# Nanobody swaps against a bacterial DUF4286 domain-containing protein

The site on this bacterial DUF4286 domain-containing protein poses a mixed chemical problem. A binder must satisfy exposed strand backbone, nonpolar patches and arginine-rich helices all at once. Every structure and binding outcome here came from computation, and none was measured experimentally.

Target sequence: MIGGVVLYVVSCAFTDPAVAEAWVAWLRDGHLAEVCAAGARDAQVFRIDGDALRYDVHYRFGSRAAFERYLAEAAPRLRAEGLRRFPTALGLTYTRWVGEPVARVP

Starting nanobody: QVQLQESGGGLVQAGGSLRLSCAASGSVYSIDGAGWYRQAPGKQRELVAHSYIGVPPDYADSVKGRFTISRDNAKNTVYLQMNSLKPEDTAVYYCNADIRVTRWFWAQYWGQGTQVTVSS

Predicted structure:
Amino acid sequence: MIGGVVLYVVSCAFTDPAVAEAWVAWLRDGHLAEVCAAGARDAQVFRIDGDALRYDVHYRFGSRAAFERYLAEAAPRLRAEGLRRFPTALGLTYTRWVGEPVARVP
Amino acid sequence: QVQLQESGGGLVQAGGSLRLSCAASGSVYSIDGAGWYRQAPGKQRELVAHSYIGVPPDYADSVKGRFTISRDNAKNTVYLQMNSLKPEDTAVYYCNADIRVTRWFWAQYWGQGTQVTVSS
Repeated sequence: MIGGVVLYVVSCAFTDPAVAEAWVAWLRDGHLAEVCAAGARDAQVFRIDGDALRYDVHYRFGSRAAFERYLAEAAPRLRAEGLRRFPTALGLTYTRWVGEPVARVP
Repeated sequence: QVQLQESGGGLVQAGGSLRLSCAASGSVYSIDGAGWYRQAPGKQRELVAHSYIGVPPDYADSVKGRFTISRDNAKNTVYLQMNSLKPEDTAVYYCNADIRVTRWFWAQYWGQGTQVTVSS
């Protein structure tokens, strides 16, 4: 019941609001759809409250196998394209992690 | 806990060569991506080269044909071979890496930089 579904989080902090705005637009205008085409069921972008200019992108994958296939086959190209468009010298700092559900209330 | 340490900088005559190294230590499951950046006095830090696993490397136009990024996965080390150096290559060179710290956690790290000075 609890196994299968995977939450994949991509978190990025920014030093420049203009870079953050362009990055969110890039996600909205294509990149989120590419990750979904590569196996994510959906994607959602959150502006994280606080002093830091930080966004989290939540991707849900229907199984661990689907997520691992994404990591092996699509993630390298998609991550490299993101770095090409938004080099980290522009003030981006990424972290990423994976979780799975252990409890739920409908 | 990951640390990146650059080495290999120094003073070199125009036309010469240097090889920079960036060694990753600590919890390293893999180095998924790495890049070299440089910053000259009074300038913004700029991308020089980057390499992501499974993807051909990218280079800044100003260094194409002269610089080569490579890696030695057994040593968790990324290199920048710099040939035909010019005075305008003078800068502090920084390594940035996207490190897979554990199987399910990734983070980015910067090194402290190494000075490259090219005399005319």

Numbering runs sequentially along each chain, without an antibody scheme. Swaps were always in the binder, and each trial was built on and compared with the running best.

## Trial 1: Asp58Val/Arg103Phe

Asp58Val/Arg103Phe ranked lower than the start. Asp58 in CDR2 had formed a salt bridge with target Arg84, and Arg103 in CDR3 another with target Glu68. Neither nonpolar replacement found a lasting contact, and binder Trp104 lost packing too.

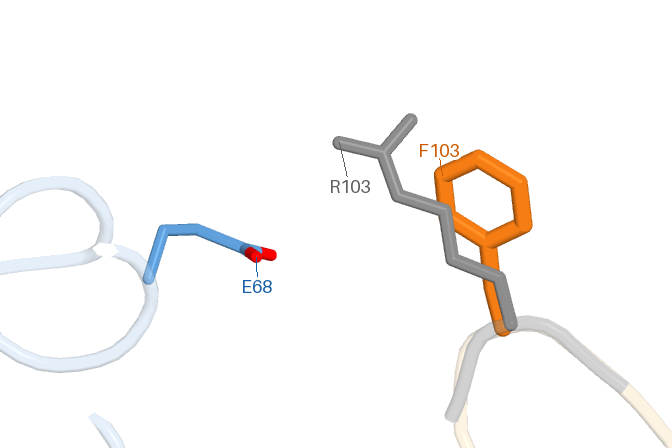
Arg103Phe beside target Glu68, with the old side chain gray, the new one orange and target residues blue. These views use one predicted model apiece and draw its polar contacts as dashes; the text follows the consensus of the predictions, so the two can differ.

## Trial 2: Asn96Leu/Trp106Asp

The CDR3 pair Asn96Leu/Trp106Asp was expected to reduce affinity. Leu96 lost a hydrogen bond to target Thr88. Trp106 had covered target Leu71, Arg96 and Val98 and bonded to the Arg96 backbone. Asp106 instead paired with target Arg79, and the binder shifted.

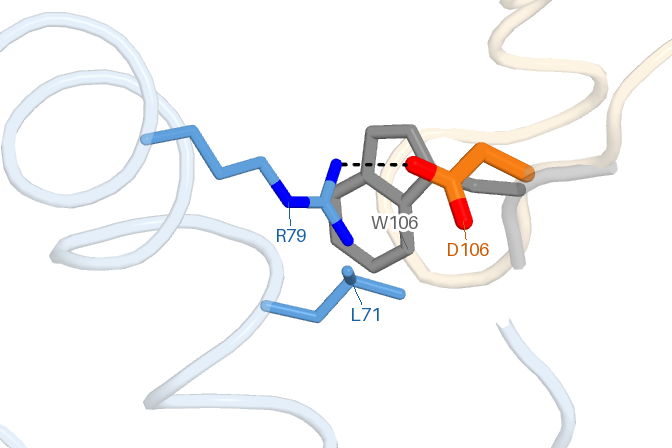
Trp106Asp with target Leu71 and Arg79, the old binder overlaid on the new pose.

## Trial 3: Trp104Tyr/Gln108Tyr

Trp104Tyr/Gln108Tyr, both in CDR3, ranked higher and became the running best. Tyr104 held on to target Val98 but gave up packing against Arg64, Phe67 and Glu68. Tyr108 kept the backbone bond to target Tyr94 and added packing on Leu83 and Thr88. That extra coverage may have helped, though neither swap was tested alone.

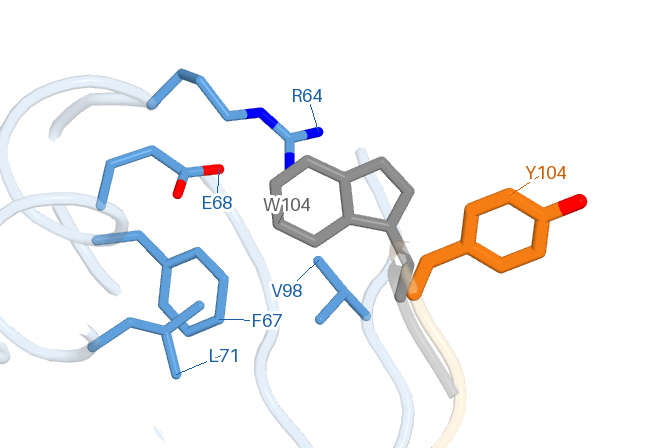
Trp104Tyr with target Arg64, Phe67, Glu68, Leu71 and Val98.

## Trial 4: Tyr104Leu/Tyr108Ile

Tyr104Leu/Tyr108Ile was expected to reduce affinity. Both backbone bonds survived, and Leu104 still rested against target Val98. The shorter, branched Ile108 no longer reached target Leu83 or Thr88, a plausible cost.

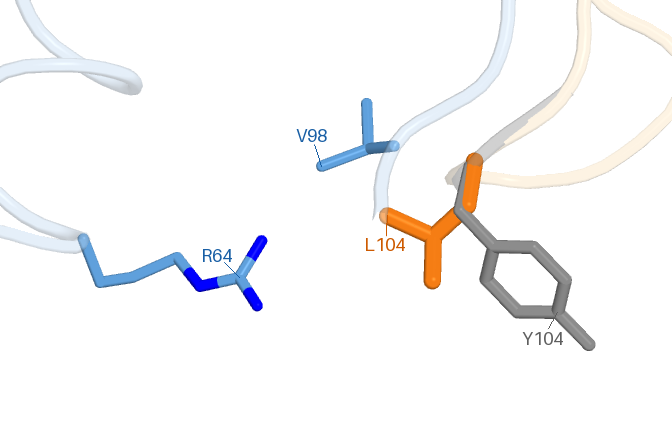
Tyr104Leu with target Arg64 and Val98.

## Trial 5: Asp98Glu/Trp106Tyr

Asp98Glu/Trp106Tyr ranked far lower. Both original CDR3 residues had engaged target Arg96, Asp98 by charge and Trp106 by packing and a backbone bond. Conservative as the swaps looked, the complex could not be modelled reliably, leaving no new contacts to interpret.

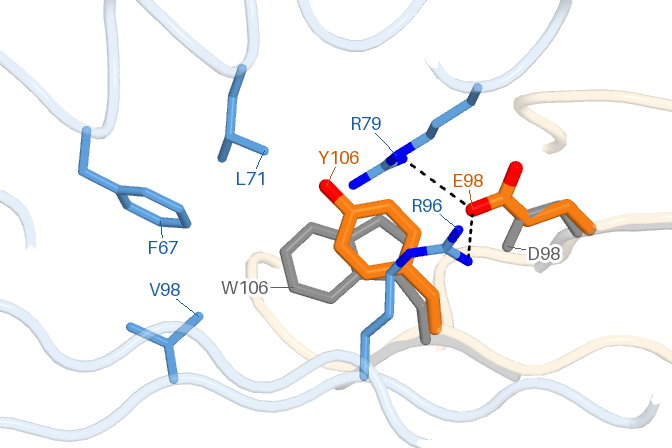
Trp106Tyr and Asp98Glu with target Phe67, Leu71, Arg79, Arg96 and Val98.

## Trial 6: Asp58Glu/Trp106Arg

Asp58Glu/Trp106Arg was expected to reduce affinity sharply, and the binder's placement became uncertain. Glu58 preserved the charge that had faced target Arg84. Arg106 replaced a broad ring with a positive charge near target Arg79 and Arg96, probably the more disruptive change.

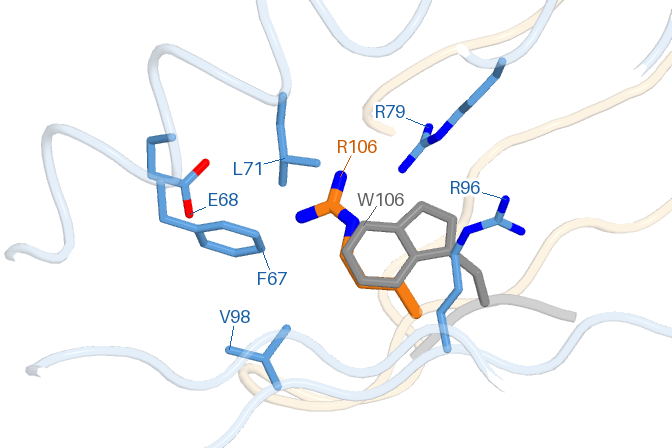
Trp106Arg with target Phe67, Glu68, Leu71, Arg79, Arg96 and Val98.

## Trial 7: Asp58Ser/Phe105Asn

With Asp58Ser/Phe105Asn, the design ranked lower. Ser58 lost the salt bridge to target Arg84. In CDR3, Phe105 had lain against target Thr95 and Trp97, whereas Asn105 only grazed the strand. New contacts from binder Tyr104 to target Phe67 and Glu68 apparently did not compensate.

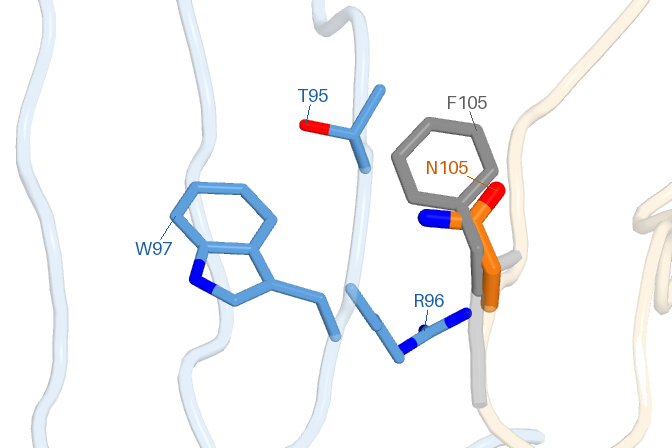
Phe105Asn with target Thr95, Arg96 and Trp97.

## Trial 8: Tyr52Leu/Trp106Gln

Tyr52Leu/Trp106Gln ranked far lower and gave no dependable binding geometry. Tyr52 in CDR2 had covered target Arg79, Ala80 and Leu83. Both swaps removed aromatic surface, although the earlier losses without Trp106 cast suspicion on Gln106.

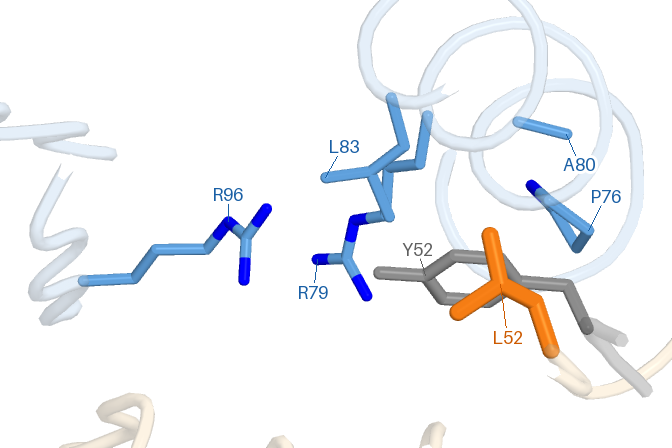
Tyr52Leu with target Pro76, Arg79, Ala80, Leu83 and Arg96.

## Trial 9: Tyr52Phe/Phe105Pro

A large reduction in affinity was expected for Tyr52Phe/Phe105Pro, whose docking was also unresolved. Phe52 lacked only a hydroxyl. Pro105 constrained the chain between the two binder residues bonded to the backbone of target Val98 and Arg96, and may have distorted that pairing.

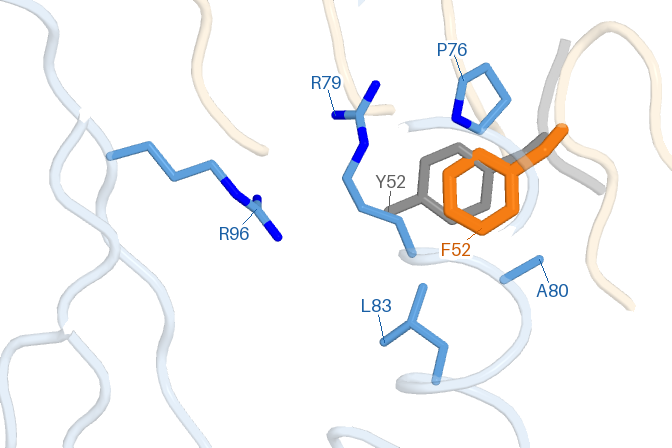
Tyr52Phe with target Pro76, Arg79, Ala80, Leu83 and Arg96.

## Trial 10: Phe105Tyr

Phe105Tyr left the ranking essentially unchanged and was not kept. The ring packed against target Thr95 and Trp97 as before, so the added hydroxyl seemed to matter little.

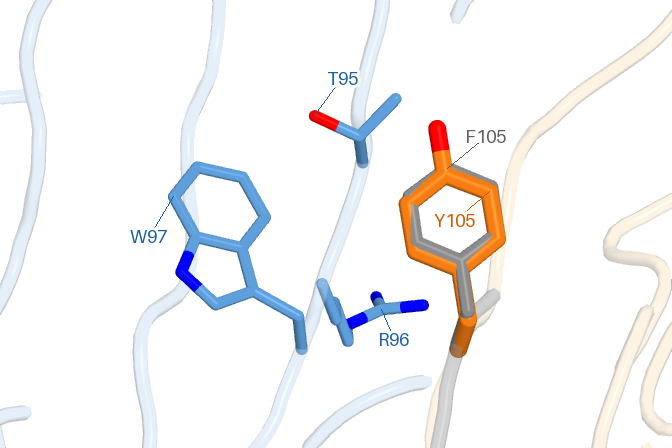
Phe105Tyr with target Thr95, Arg96 and Trp97.

## Trial 11: Tyr52Glu/Tyr108Met

Tyr52Glu/Tyr108Met was expected to enhance affinity and became the running best. Glu52 traded packing on target Leu83 for a salt bridge to Arg79, which also gained binder Asp98 as a partner and lost binder Asp32. Flexible Met108 left target Leu83, kept Thr88 and Tyr94, and added Thr93. Either swap could have contributed.

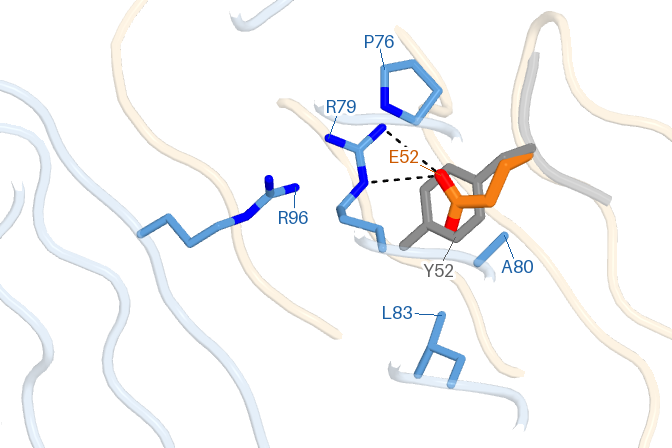
Tyr52Glu with target Pro76, Arg79, Ala80, Leu83 and Arg96.

## Trial 12: Gly54Arg

Gly54Arg ranked about level and was not carried forward. This CDR2 position had lacked a consistent contact, and the arginine reached the backbone of target Ala72. Binder Trp106 gained packing on target Trp97 while binder Tyr104 lost it on Val98, with no evident net benefit.

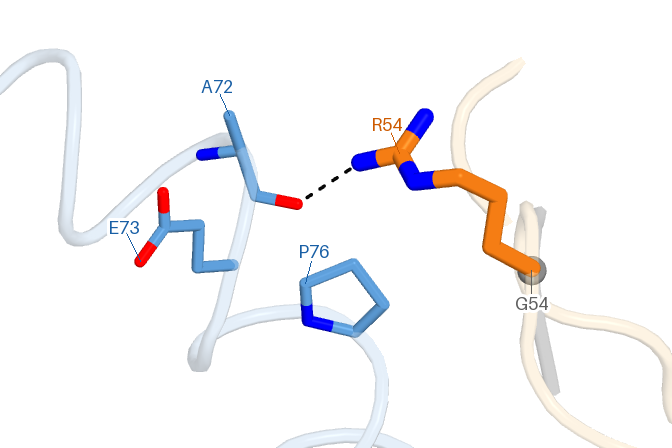
Gly54Arg with target Ala72, Glu73 and Pro76.

## Trial 13: Phe105Lys/Met108Leu

Phe105Lys/Met108Leu ranked lower. Phe105 had only skimmed the target in the running best, and Lys105 did likewise. Leu108 kept target Thr88 and Tyr94 but missed Thr93, suggesting that methionine's longer reach was useful.

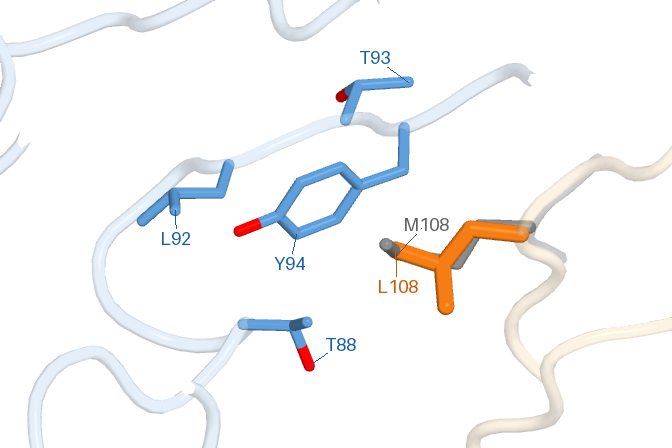
Met108Leu with target Thr88, Leu92, Thr93 and Tyr94.

## Trial 14: Phe105Arg/Ala107Pro

Phe105Arg/Ala107Pro was expected to leave affinity much the same and was not retained. Both CDR3 positions merely brushed the target strand from Tyr94 to Trp97, before and after, which probably explained their tolerance.

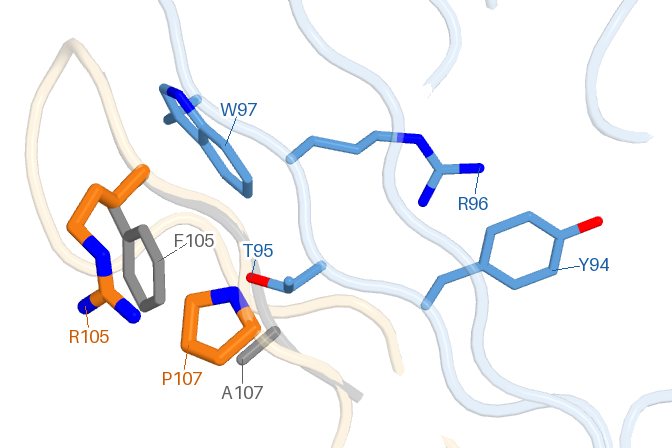
Phe105Arg and Ala107Pro with target Tyr94, Thr95, Arg96 and Trp97.

## Trial 15: Asp98Leu

Asp98Leu ranked higher and became the running best. Salt bridges to target Arg79 and Arg96 gave way to packing against the same residues. Binder Leu47 also gained contact with target Leu83, and binder Trp106 with target Tyr8. Arginine offers considerable surface for packing, and leucine may have used it while avoiding the cost of stripping water from an acid.

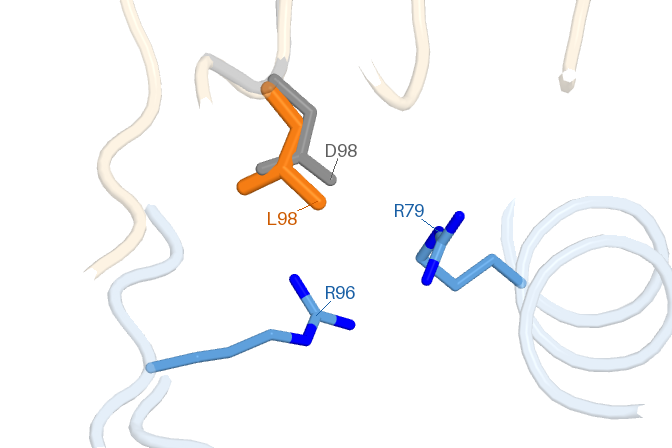
Asp98Leu with target Arg79 and Arg96.

## Trial 16: Tyr104Ile/Met108Val

Tyr104Ile/Met108Val was expected to reduce affinity. The backbone bonds persisted, but Ile104 stopped packing on target Val98, and Val108 lost target Thr88 and Thr93. These short, beta-branched side chains probably covered too little surface.

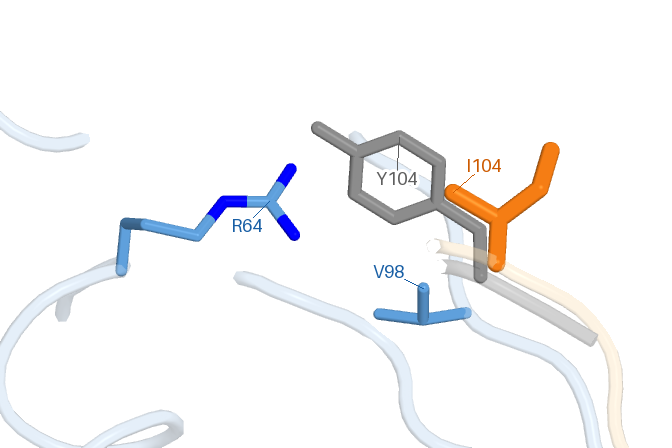
Tyr104Ile with target Arg64 and Val98.

## The final design

The overall best came from trial 15 and carried Tyr52Glu/Asp98Leu/Trp104Tyr/Gln108Met. It ranked far higher than the start, with a confidently predicted interface.

Final nanobody: QVQLQESGGGLVQAGGSLRLSCAASGSVYSIDGAGWYRQAPGKQRELVAHSEIGVPPDYADSVKGRFTISRDNAKNTVYLQMNSLKPEDTAVYYCNALIRVTRYFWAMYWGQGTQVTVSS

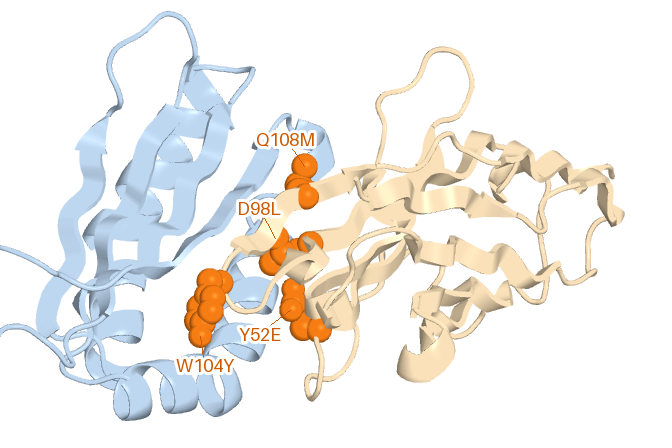
The final complex, with the target pale blue, the binder pale orange and side chains that differ from the start as orange spheres.

## What this target wants from a binder

The predictions favored a CDR3 paired with the target strand, with binder positions 104, 106 and 108 bonded to the backbone of target Val98, Arg96 and Tyr94. They favored tyrosine at 104, tryptophan at 106 and a long side chain at 108 that reached target Thr88 and beyond, such as methionine or tyrosine. Binder positions 105 and 107 looked more permissive.

Around the target's arginines, the models favored a mix of charge and packing: binder Glu52 for Arg79, Asp58 for Arg84, and nonpolar Leu98 against Arg79 and Arg96. Binder Arg103 paired with target Glu68, while binder Asn96 and framework Tyr37 and Trp110 held target Thr88.

The predictions argued against replacing Trp106, removing the charges at 58 and 103, putting proline at 105, or using branched aliphatic residues at 104 and 108. These cautions came from paired swaps, so each remained an inference, and only the gain from Leu98 was shown in isolation.